Side-chain swaps in an antibody Fv modelled against a YciI family protein

The target is a YciI family protein from an unclassified Corynebacterium, possibly a single domain of it: MTTFAIEYQYNPTSEKILEHRPKHREFLANLLKEGKLLASGPITEPAGSSLIIIRLAEGATIADAEAEMEKDPFHQEGALDARTFQVWDPVLNVFQD

The starting Fv, numbered sequentially along each chain, is: VH: QVQLVESGGVVVQPGGSLRLSCAASGFTFSKHYMHWVRQAPGKGLEWVSLISGRGGSAHYSDSVKGRFTISRDNSKNSLYLQMNSLRTEDTALYYCAKDEGEYILLGILDAWGQGTLVTVSS VL: QSVLTQPPSASGTPGQRVTISCSGSSANIGKNIVNWYQHLPGTAPKLLIYSNRKRASGVPDRFSGSKSGTSASLAISGLQSEDEADYYCAAYDKIYRQVFGGGTKLTVL

Computed backbone of the complex, before any changes:
Amino acid sequence: MTTFAIEYQYNPTSEKILEHRPKHREFLANLLKEGKLLASGPITEPAGSSLIIIRLAEGATIADAEAEMEKDPFHQEGALDARTFQVWDPVLNVFQD
Amino acid sequence: QVQLVESGGVVVQPGGSLRLSCAASGFTFSKHYMHWVRQAPGKGLEWVSLISGRGGSAHYSDSVKGRFTISRDNSKNSLYLQMNSLRTEDTALYYCAKDEGEYILLGILDAWGQGTLVTVSS
Amino acid sequence: QSVLTQPPSASGTPGQRVTISCSGSSANIGKNIVNWYQHLPGTAPKLLIYSNRKRASGVPDRFSGSKSGTSASLAISGLQSEDEADYYCAAYDKIYRQVFGGGTKLTVL
């Protein structure tokens, strides 16, 4: 399994973020149901970003992670200022397969 | 029910210092951004400052930056505003206000206190 | 002067529809939500409208909000004597900086 750390940057008080947050959460809930989401949540201090941790099949690439997140309503509706994708090795963690 | 009760407003001389308090109840205080908003006599509402739920991020209007410090003590459900180098234009009724968002900043002030009056006068 | 411009006063008779404007810019109203607050001096301000047009809990249907471009509007239909108050629009002008309009004193004649 290959794990990715995804960080979103956004204006937390923007109309687009507030409008699309419910469908964004639904999108992440579906990833959780598929076993692909390990954790997600807003970075609360400072405001205006979130961290999303996904796990895909062995040998998955950044391009595969980008494809997985392509349908996120925050991305589709242009609500984000930026996204970053990093391969992340959780050497010390409490996750279980 | 959500309640916010401000205190500490008094008459103080220019150049003086004063600390305001706001006691919060009826919600999980540590989850919410908190704000100070003021209203000078005969004027409208002016946003003063905000602080994140855990206190790690604080921001100020240009009119008070460098003179005022917002802080919180989550064990006491209390918000504070330390005001230094007070000026006559700081004379106002000071309100404590709760941001509606849990852990996030929404900018929607869904609960307010009754205010505490600060008068800066010689 | 606030960067959000409201008329300083408005008036109407009971039963009428009154609108209160709030003019801003692309930096604030153009991309950020607009909220409205009702304030009776001597009491706490009260959230009236949030996210441009959503009514806060307990707010009657005769209050409505709208936004177009860089301007927002609060409308009160079926005006009642208890609607006499000060009304403020608010929006973020940049991240972490909320601004209020100058306020509109509504008089019910």

All structures and binding outcomes described here are computed predictions rather than measurements.

The first trial makes the swap VH Gly55→Tyr, which, if tested, should come out behind the starting design, the first incumbent. The glycine sits in CDR-H2 and only grazes target Glu45, but its neighbours VH Ser52, Arg54 and Gly56 all hydrogen-bond to that glutamate. The tyrosine variant cannot be placed reliably on the target. Glycine permits backbone angles that other residues resist, so the swap may distort the loop that holds Glu45.

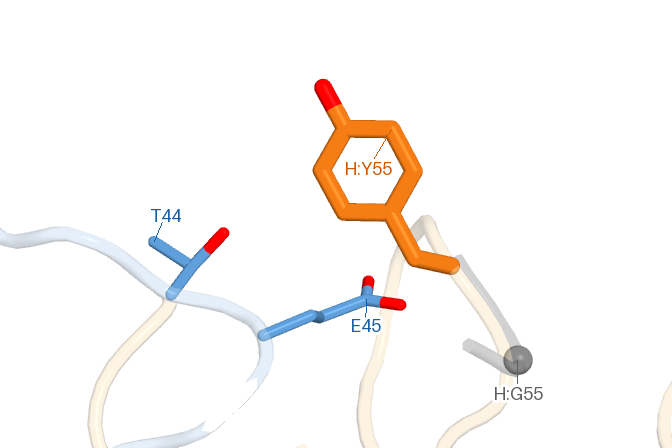
VH Gly55→Tyr overlaid on the starting pose near target Thr44 and Glu45, with the old residue in gray, the new side chain in orange and target residues in blue. These views use one predicted model apiece and draw its polar contacts as dashes; the text counts only contacts that most of the models share.

With VL Asn32→Ser, Ile33→His and Ile95→Gln together, predicted binding worsens sharply. In the incumbent, VL Asn32 hydrogen-bonds to target Asn11, and VL Ile95 rests against target Pro12. VL Ile33 forms a main-chain hydrogen bond with target Thr13 while its side chain lies against Glu15 and Leu18. The variant has no dependable pose. Shortening a hydrogen-bonding side chain and making two hydrophobic ones polar could each be costly, and their effects cannot be separated.

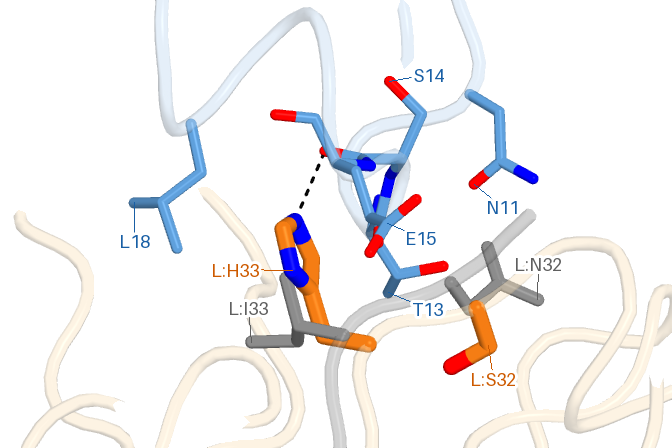
VL Ile33→His and Asn32→Ser beside target Asn11, Thr13, Glu15 and Leu18.

The next variant carries VH Tyr33→Asp, and its predicted affinity falls relative to the incumbent. This CDR-H1 tyrosine hydrogen-bonds to the backbone of target Thr44, whereas the aspartate variant settles into no clear binding mode. Aspartate is much shorter and normally cannot donate a hydrogen bond, so it is probably unable to take over the role of the tyrosine hydroxyl.

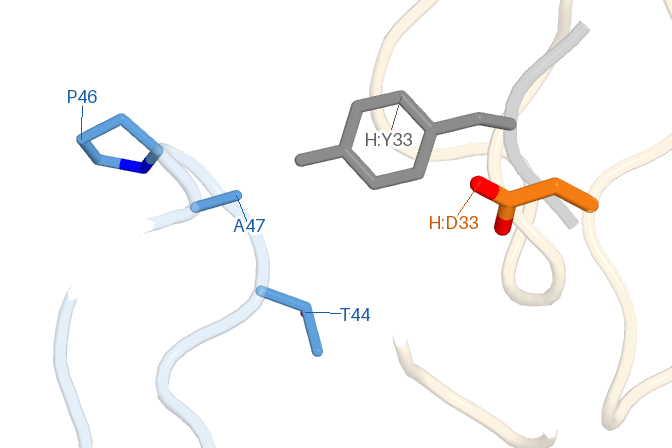
VH Tyr33→Asp with target Thr44, Pro46 and Ala47.

The pair VH Gly107→His and VL Ile33→Phe amounts to a large downgrade in predicted binding. VH Gly107, in CDR-H3, makes only glancing contact with target Thr13, the residue whose backbone pairs with VL Ile33. The model offers no trustworthy arrangement for the variant. Both swaps bring a ring to the same part of the target, so crowding is a plausible cause, though either could be responsible.

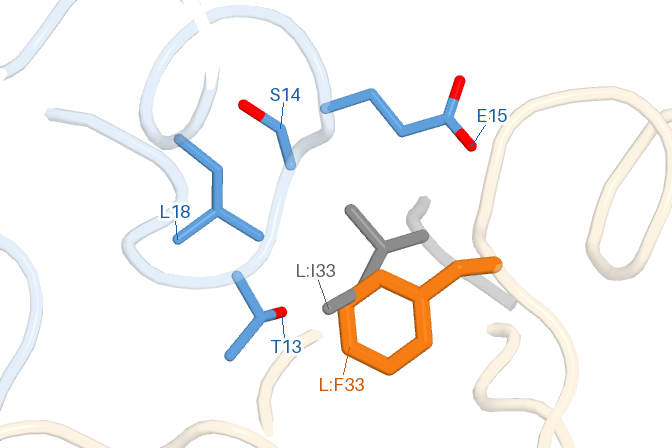
VL Ile33→Phe with target Thr13, Ser14, Glu15 and Leu18.

If VH Ser57→Asp is tested, it should come out ahead of the incumbent. The CDR-H2 serine only brushes target Glu45 and Pro46, while the aspartate packs against Glu45. Nearby, the backbone hydrogen bond from VH Arg54 to Glu45 is lost. Closer packing may help, but these contacts do not readily explain a gain from placing one acid beside another. The variant becomes the incumbent, and VH Asp57 is carried forward.

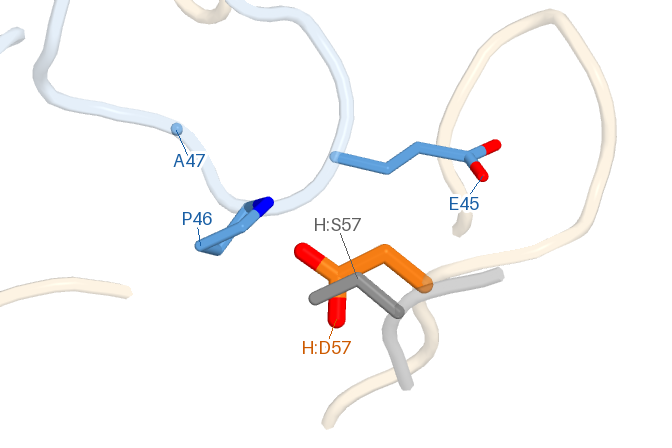
VH Ser57→Asp with target Glu45, Pro46 and Ala47.

Predicted binding with VH Asp57→Ser, Ile104→Thr and Leu105→Ile worsens greatly. The first swap reverses the preceding gain at target Glu45. The others alter CDR-H3, where VH Ile104 lies against target Pro42 and VH Leu105 against target Ala47. No convincing complex emerges. Threonine offers less hydrophobic surface, and isoleucine branches closer to the backbone than leucine, so both might spoil the fit of the loop, but neither is tested alone.

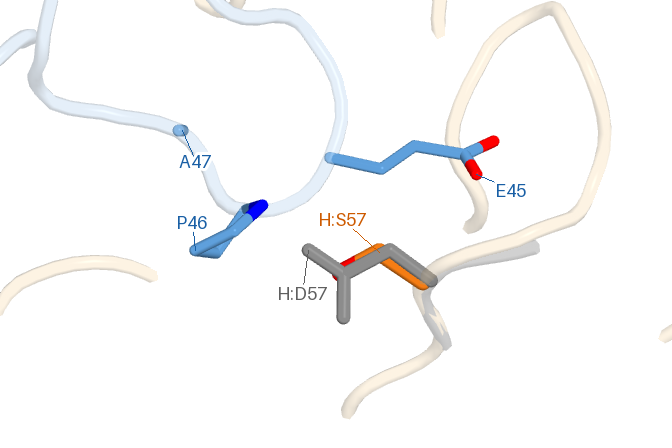
VH Asp57→Ser overlaid on the incumbent's pose near target Glu45, Pro46 and Ala47.

For the variant combining VH Ser52→Arg, VH Tyr103→Leu and VL Tyr92→Met, computed affinity is far below that of the incumbent. VH Ser52 both touches and hydrogen-bonds to target Glu45, VH Tyr103 lightly meets target Thr44, and VL Tyr92 packs against target Thr13. The variant's position on the target is uncertain. Arginine complements glutamate in charge, but may be too long for a site where serine already reaches its partner. The removal of two aromatic rings could equally account for the loss.

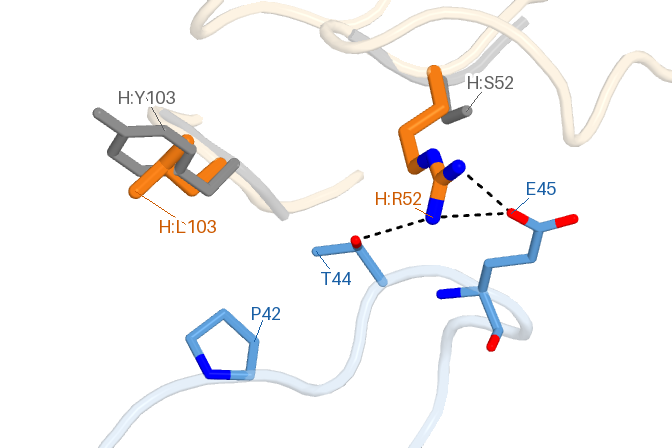
VH Ser52→Arg and Tyr103→Leu with target Pro42, Thr44 and Glu45.

Taken together, VH Asp57→Ser and VL Asn52→Ser are a predicted downgrade. The restored VH serine still lies against target Glu45 and bonds to it through the backbone. In CDR-L2, VL Ser52 hydrogen-bonds to target Glu15, which the asparagine scarcely reaches in the incumbent, and VL Arg53 gains a salt bridge to the same residue. VL Ile33 gains contact with target Thr13, and VL Lys31 trades its backbone bond with Glu15 for one with Asn11.

Against these gains, VH Leu105 loses its packing on target Ala47 and VL Ile95 its packing on Pro12. New polar contacts evidently do not guarantee a better prediction. Giving up VH Asp57 is the likelier cost, since that residue is favourable when introduced alone.

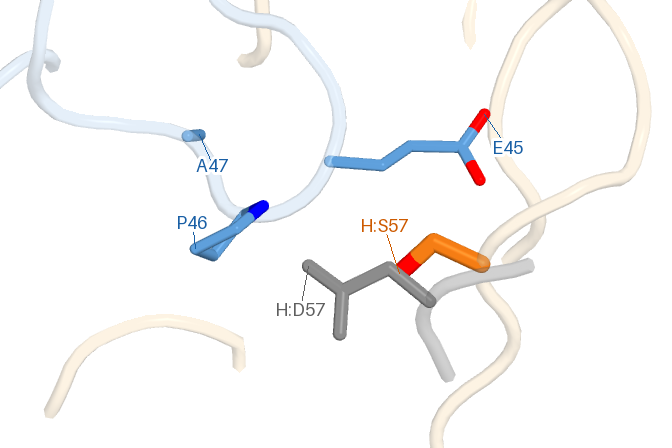
VH Asp57→Ser with target Glu45, Pro46 and Ala47.

A variant with VH Ile108→Leu and VL Asn32→Asp should, if tested, come out far behind the incumbent. VH Ile108 has only marginal contact with target Leu18, whereas VL Asn32 now hydrogen-bonds to both Asn11 and Thr13 of the target. The modelling yields no secure pose. Aspartate keeps the shape of asparagine but exchanges a hydrogen-bond donor for a negative charge, not far from target Glu15. That makes it the more obvious suspect, although the leucine may contribute.

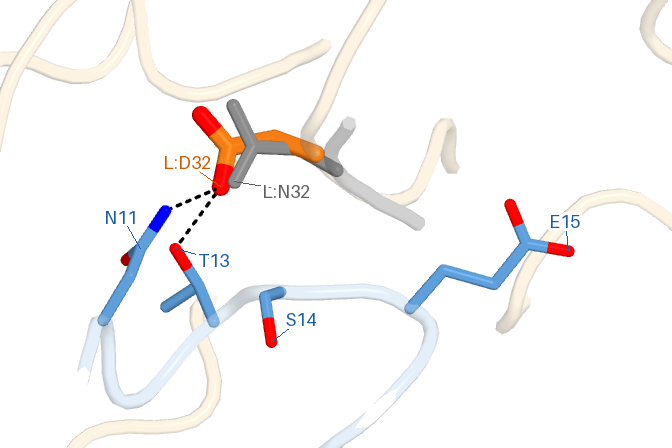
VL Asn32→Asp with target Asn11, Thr13, Ser14 and Glu15.

Predicted binding with VL Ile33→Leu and Asn52→Ser improves. The leucine preserves the main-chain hydrogen bond with target Thr13, and its packing shifts from Glu15 and Leu18 onto Thr13 itself. VL Ser52 again hydrogen-bonds to target Glu15, and framework residue VL Lys67 now packs against that glutamate, while VL Lys31 loses its backbone bond to it. The pair may let VL sit more comfortably at the start of the target helix, though the credit cannot be divided. Both swaps join VH Asp57 in the new incumbent.

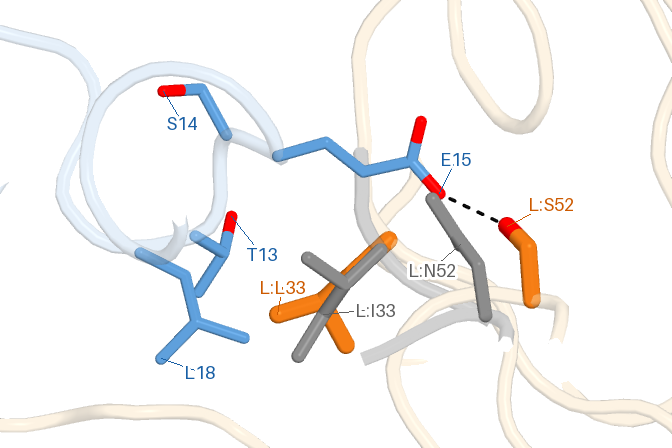
VL Ile33→Leu and Asn52→Ser with target Thr13, Ser14, Glu15 and Leu18.

The following variant bears VH Tyr33→Met and VL Leu33→Thr, and its modelled affinity drops steeply relative to the incumbent. Methionine has no hydroxyl to bond with the backbone of target Thr44 and hardly contacts that residue. The threonine keeps the main-chain bond to target Thr13 and packs against Glu15 and Leu18 instead of Thr13, while VL Arg53 gains a salt bridge to Glu15. Loss of the tyrosine's bond is a reasonable explanation, consistent with the earlier aspartate result, but the smaller VL side chain may also matter.

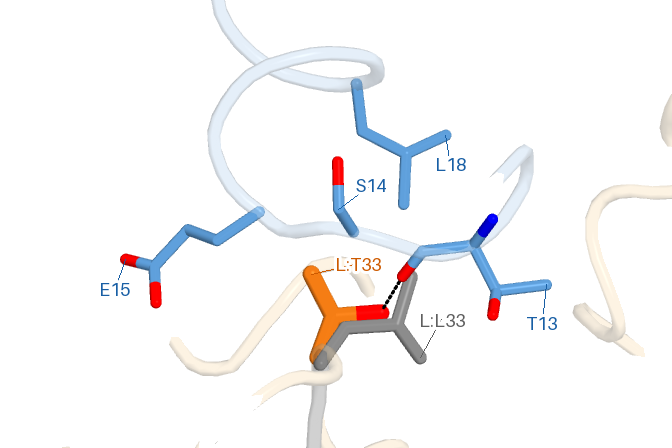
VL Leu33→Thr with target Thr13, Ser14, Glu15 and Leu18.

The combination of VH Gly55→Pro, VH Ile108→Tyr and VL Lys31→Glu represents a severe downgrade to expected binding. All three original residues touch the target only lightly: VH Gly55 at Glu45, VH Ile108 at Leu18, and VL Lys31 at Asn11 and Ser14. The variant cannot be positioned with confidence. Proline could strain CDR-H2, tyrosine adds bulk to CDR-H3, and glutamate brings negative charge towards an acidic patch. Sparse contact does not necessarily leave a position free to change.

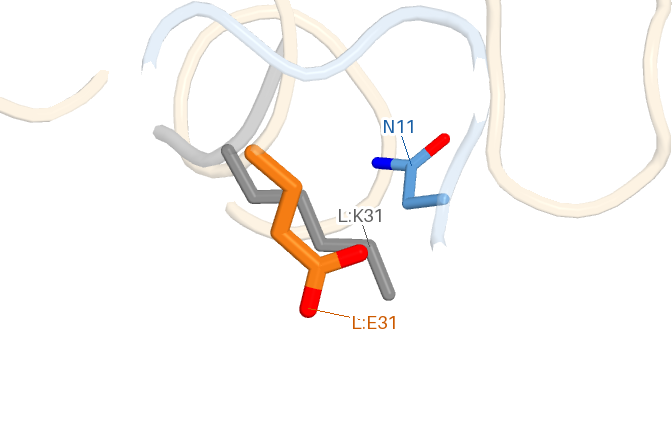
VL Lys31→Glu overlaid on the incumbent's pose near target Asn11.

If VH Tyr33→Leu, VH Asp57→Pro and VL Ile95→Thr are tested together, they should finish far behind the incumbent. They replace the residues that bond to target Thr44, lean on Glu45 and cover Pro12, respectively, and the resulting pose is unresolved. Leucine, like aspartate and methionine before it, lacks the tyrosine hydroxyl. A stiffer CDR-H2 and a less hydrophobic partner for target Pro12 may add to the penalty.

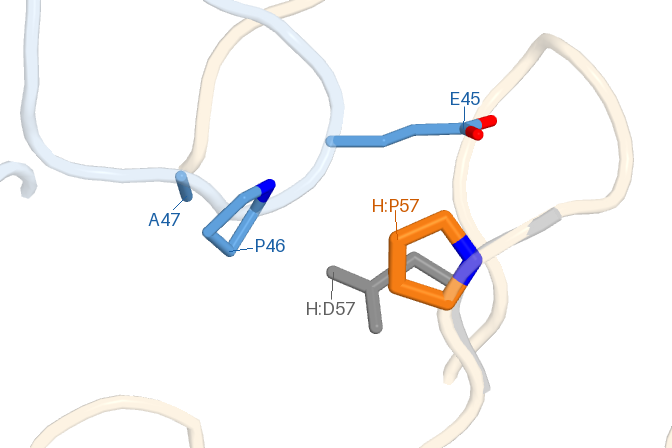
VH Asp57→Pro overlaid on the incumbent's pose near target Glu45, Pro46 and Ala47.

With VL Tyr96→Phe alone, computed binding worsens markedly. This CDR-L3 tyrosine packs against target Ala47 and hydrogen-bonds to its backbone, and phenylalanine keeps only the packing. The effects spread: VH Leu105 moves from target Ala47 to Thr13, and VL Asn32 and Leu33 lose a hydrogen bond and a packing contact, respectively, with Thr13. VH Arg54 regains its bond to target Glu45 and VH Asp57 meets Pro46, without making up the loss. Since only a hydroxyl is removed, its bond probably helps to hold the wider interface in register.

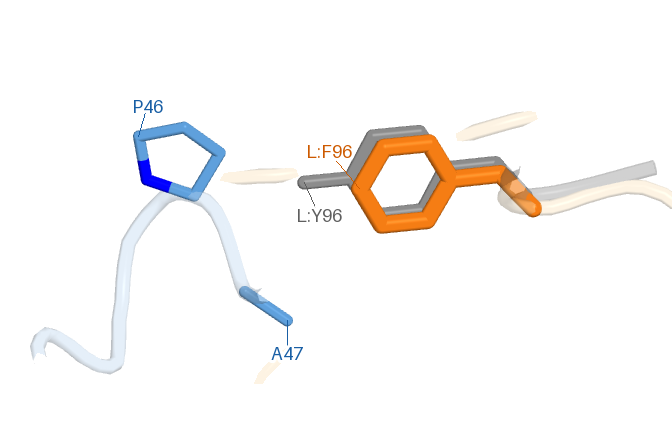
VL Tyr96→Phe with target Pro46 and Ala47.

In the variant carrying VH Leu106→Tyr, VL Tyr92→His and VL Arg97→Gln, predicted affinity rises relative to the incumbent. VH Tyr106 retains the leucine's packing on target Leu18 and adds a hydrogen bond to Arg21. VL His92 lies against target Thr13 as the tyrosine did, neither residue at VL position 97 makes lasting contact, and VL Leu33 gains packing on target Glu15. The new tyrosine offers the clearest explanation, its ring suiting a hydrophobic neighbour and its hydroxyl a polar one, but it is not tested separately. All three swaps are kept.

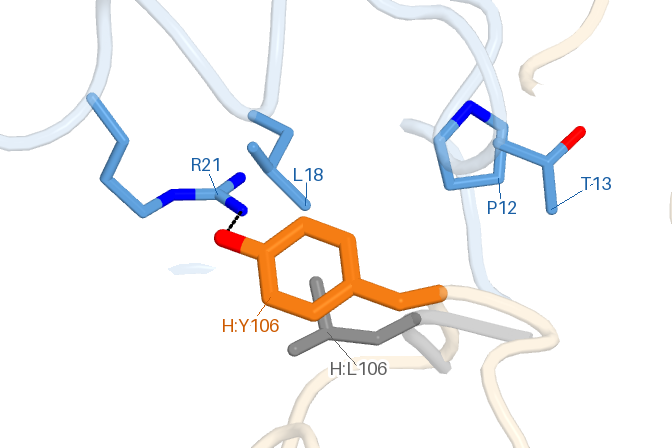
VH Leu106→Tyr with target Pro12, Thr13, Leu18 and Arg21.

This last incumbent is the best design overall, predicted to bind far better than the start, with moderate confidence in its modelled interface. It carries VH Ser57→Asp and Leu106→Tyr, together with VL Ile33→Leu, Asn52→Ser, Tyr92→His and Arg97→Gln.

Its sequence is: VH: QVQLVESGGVVVQPGGSLRLSCAASGFTFSKHYMHWVRQAPGKGLEWVSLISGRGGDAHYSDSVKGRFTISRDNSKNSLYLQMNSLRTEDTALYYCAKDEGEYILYGILDAWGQGTLVTVSS VL: QSVLTQPPSASGTPGQRVTISCSGSSANIGKNLVNWYQHLPGTAPKLLIYSSRKRASGVPDRFSGSKSGTSASLAISGLQSEDEADYYCAAHDKIYQQVFGGGTKLTVL

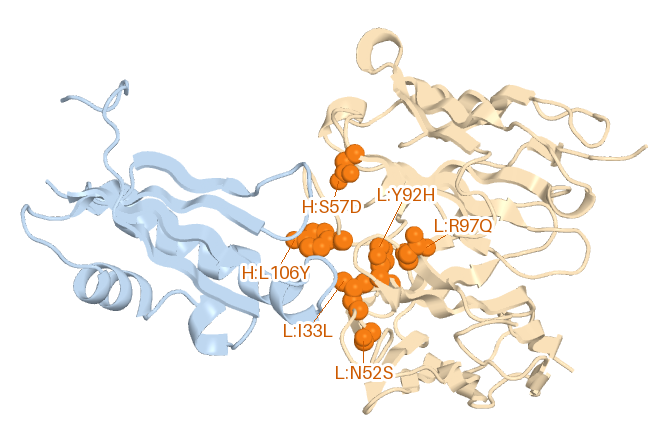
The whole final complex, with the target in pale blue, the Fv in pale orange and side chains that differ from the start as orange spheres.

Along the target loop from Thr44 to Ala47, the predictions favour tyrosines at VH 33 and VL 96, whose hydroxyls bond to the backbone at either end. Between them, target Glu45 is best served by a compact CDR-H2 with VH Ser52, Gly55, Gly56 and Asp57. Hydrophobic VH Ile104 and Leu105 lie against target Arg21 and Ala47, and VH Tyr106 bridges Leu18 and Arg21.

From target Asn11 to Glu19, the favoured design has a neutral amide at VL 32, aliphatic side chains at VL 33 and 95, a ring at VL 92 and a small hydroxyl at VL 52. Basic VL Lys67 and Arg53 form salt bridges with target Glu15 and Glu19. Single swaps argue most directly against replacing either backbone-binding tyrosine or adding bulk at VH Gly55. With less certainty, because the evidence comes from combined swaps, the predictions also disfavour acids at VL 31 and 32, rings at VL 33, prolines in CDR-H2 and polar replacements for VL Ile95.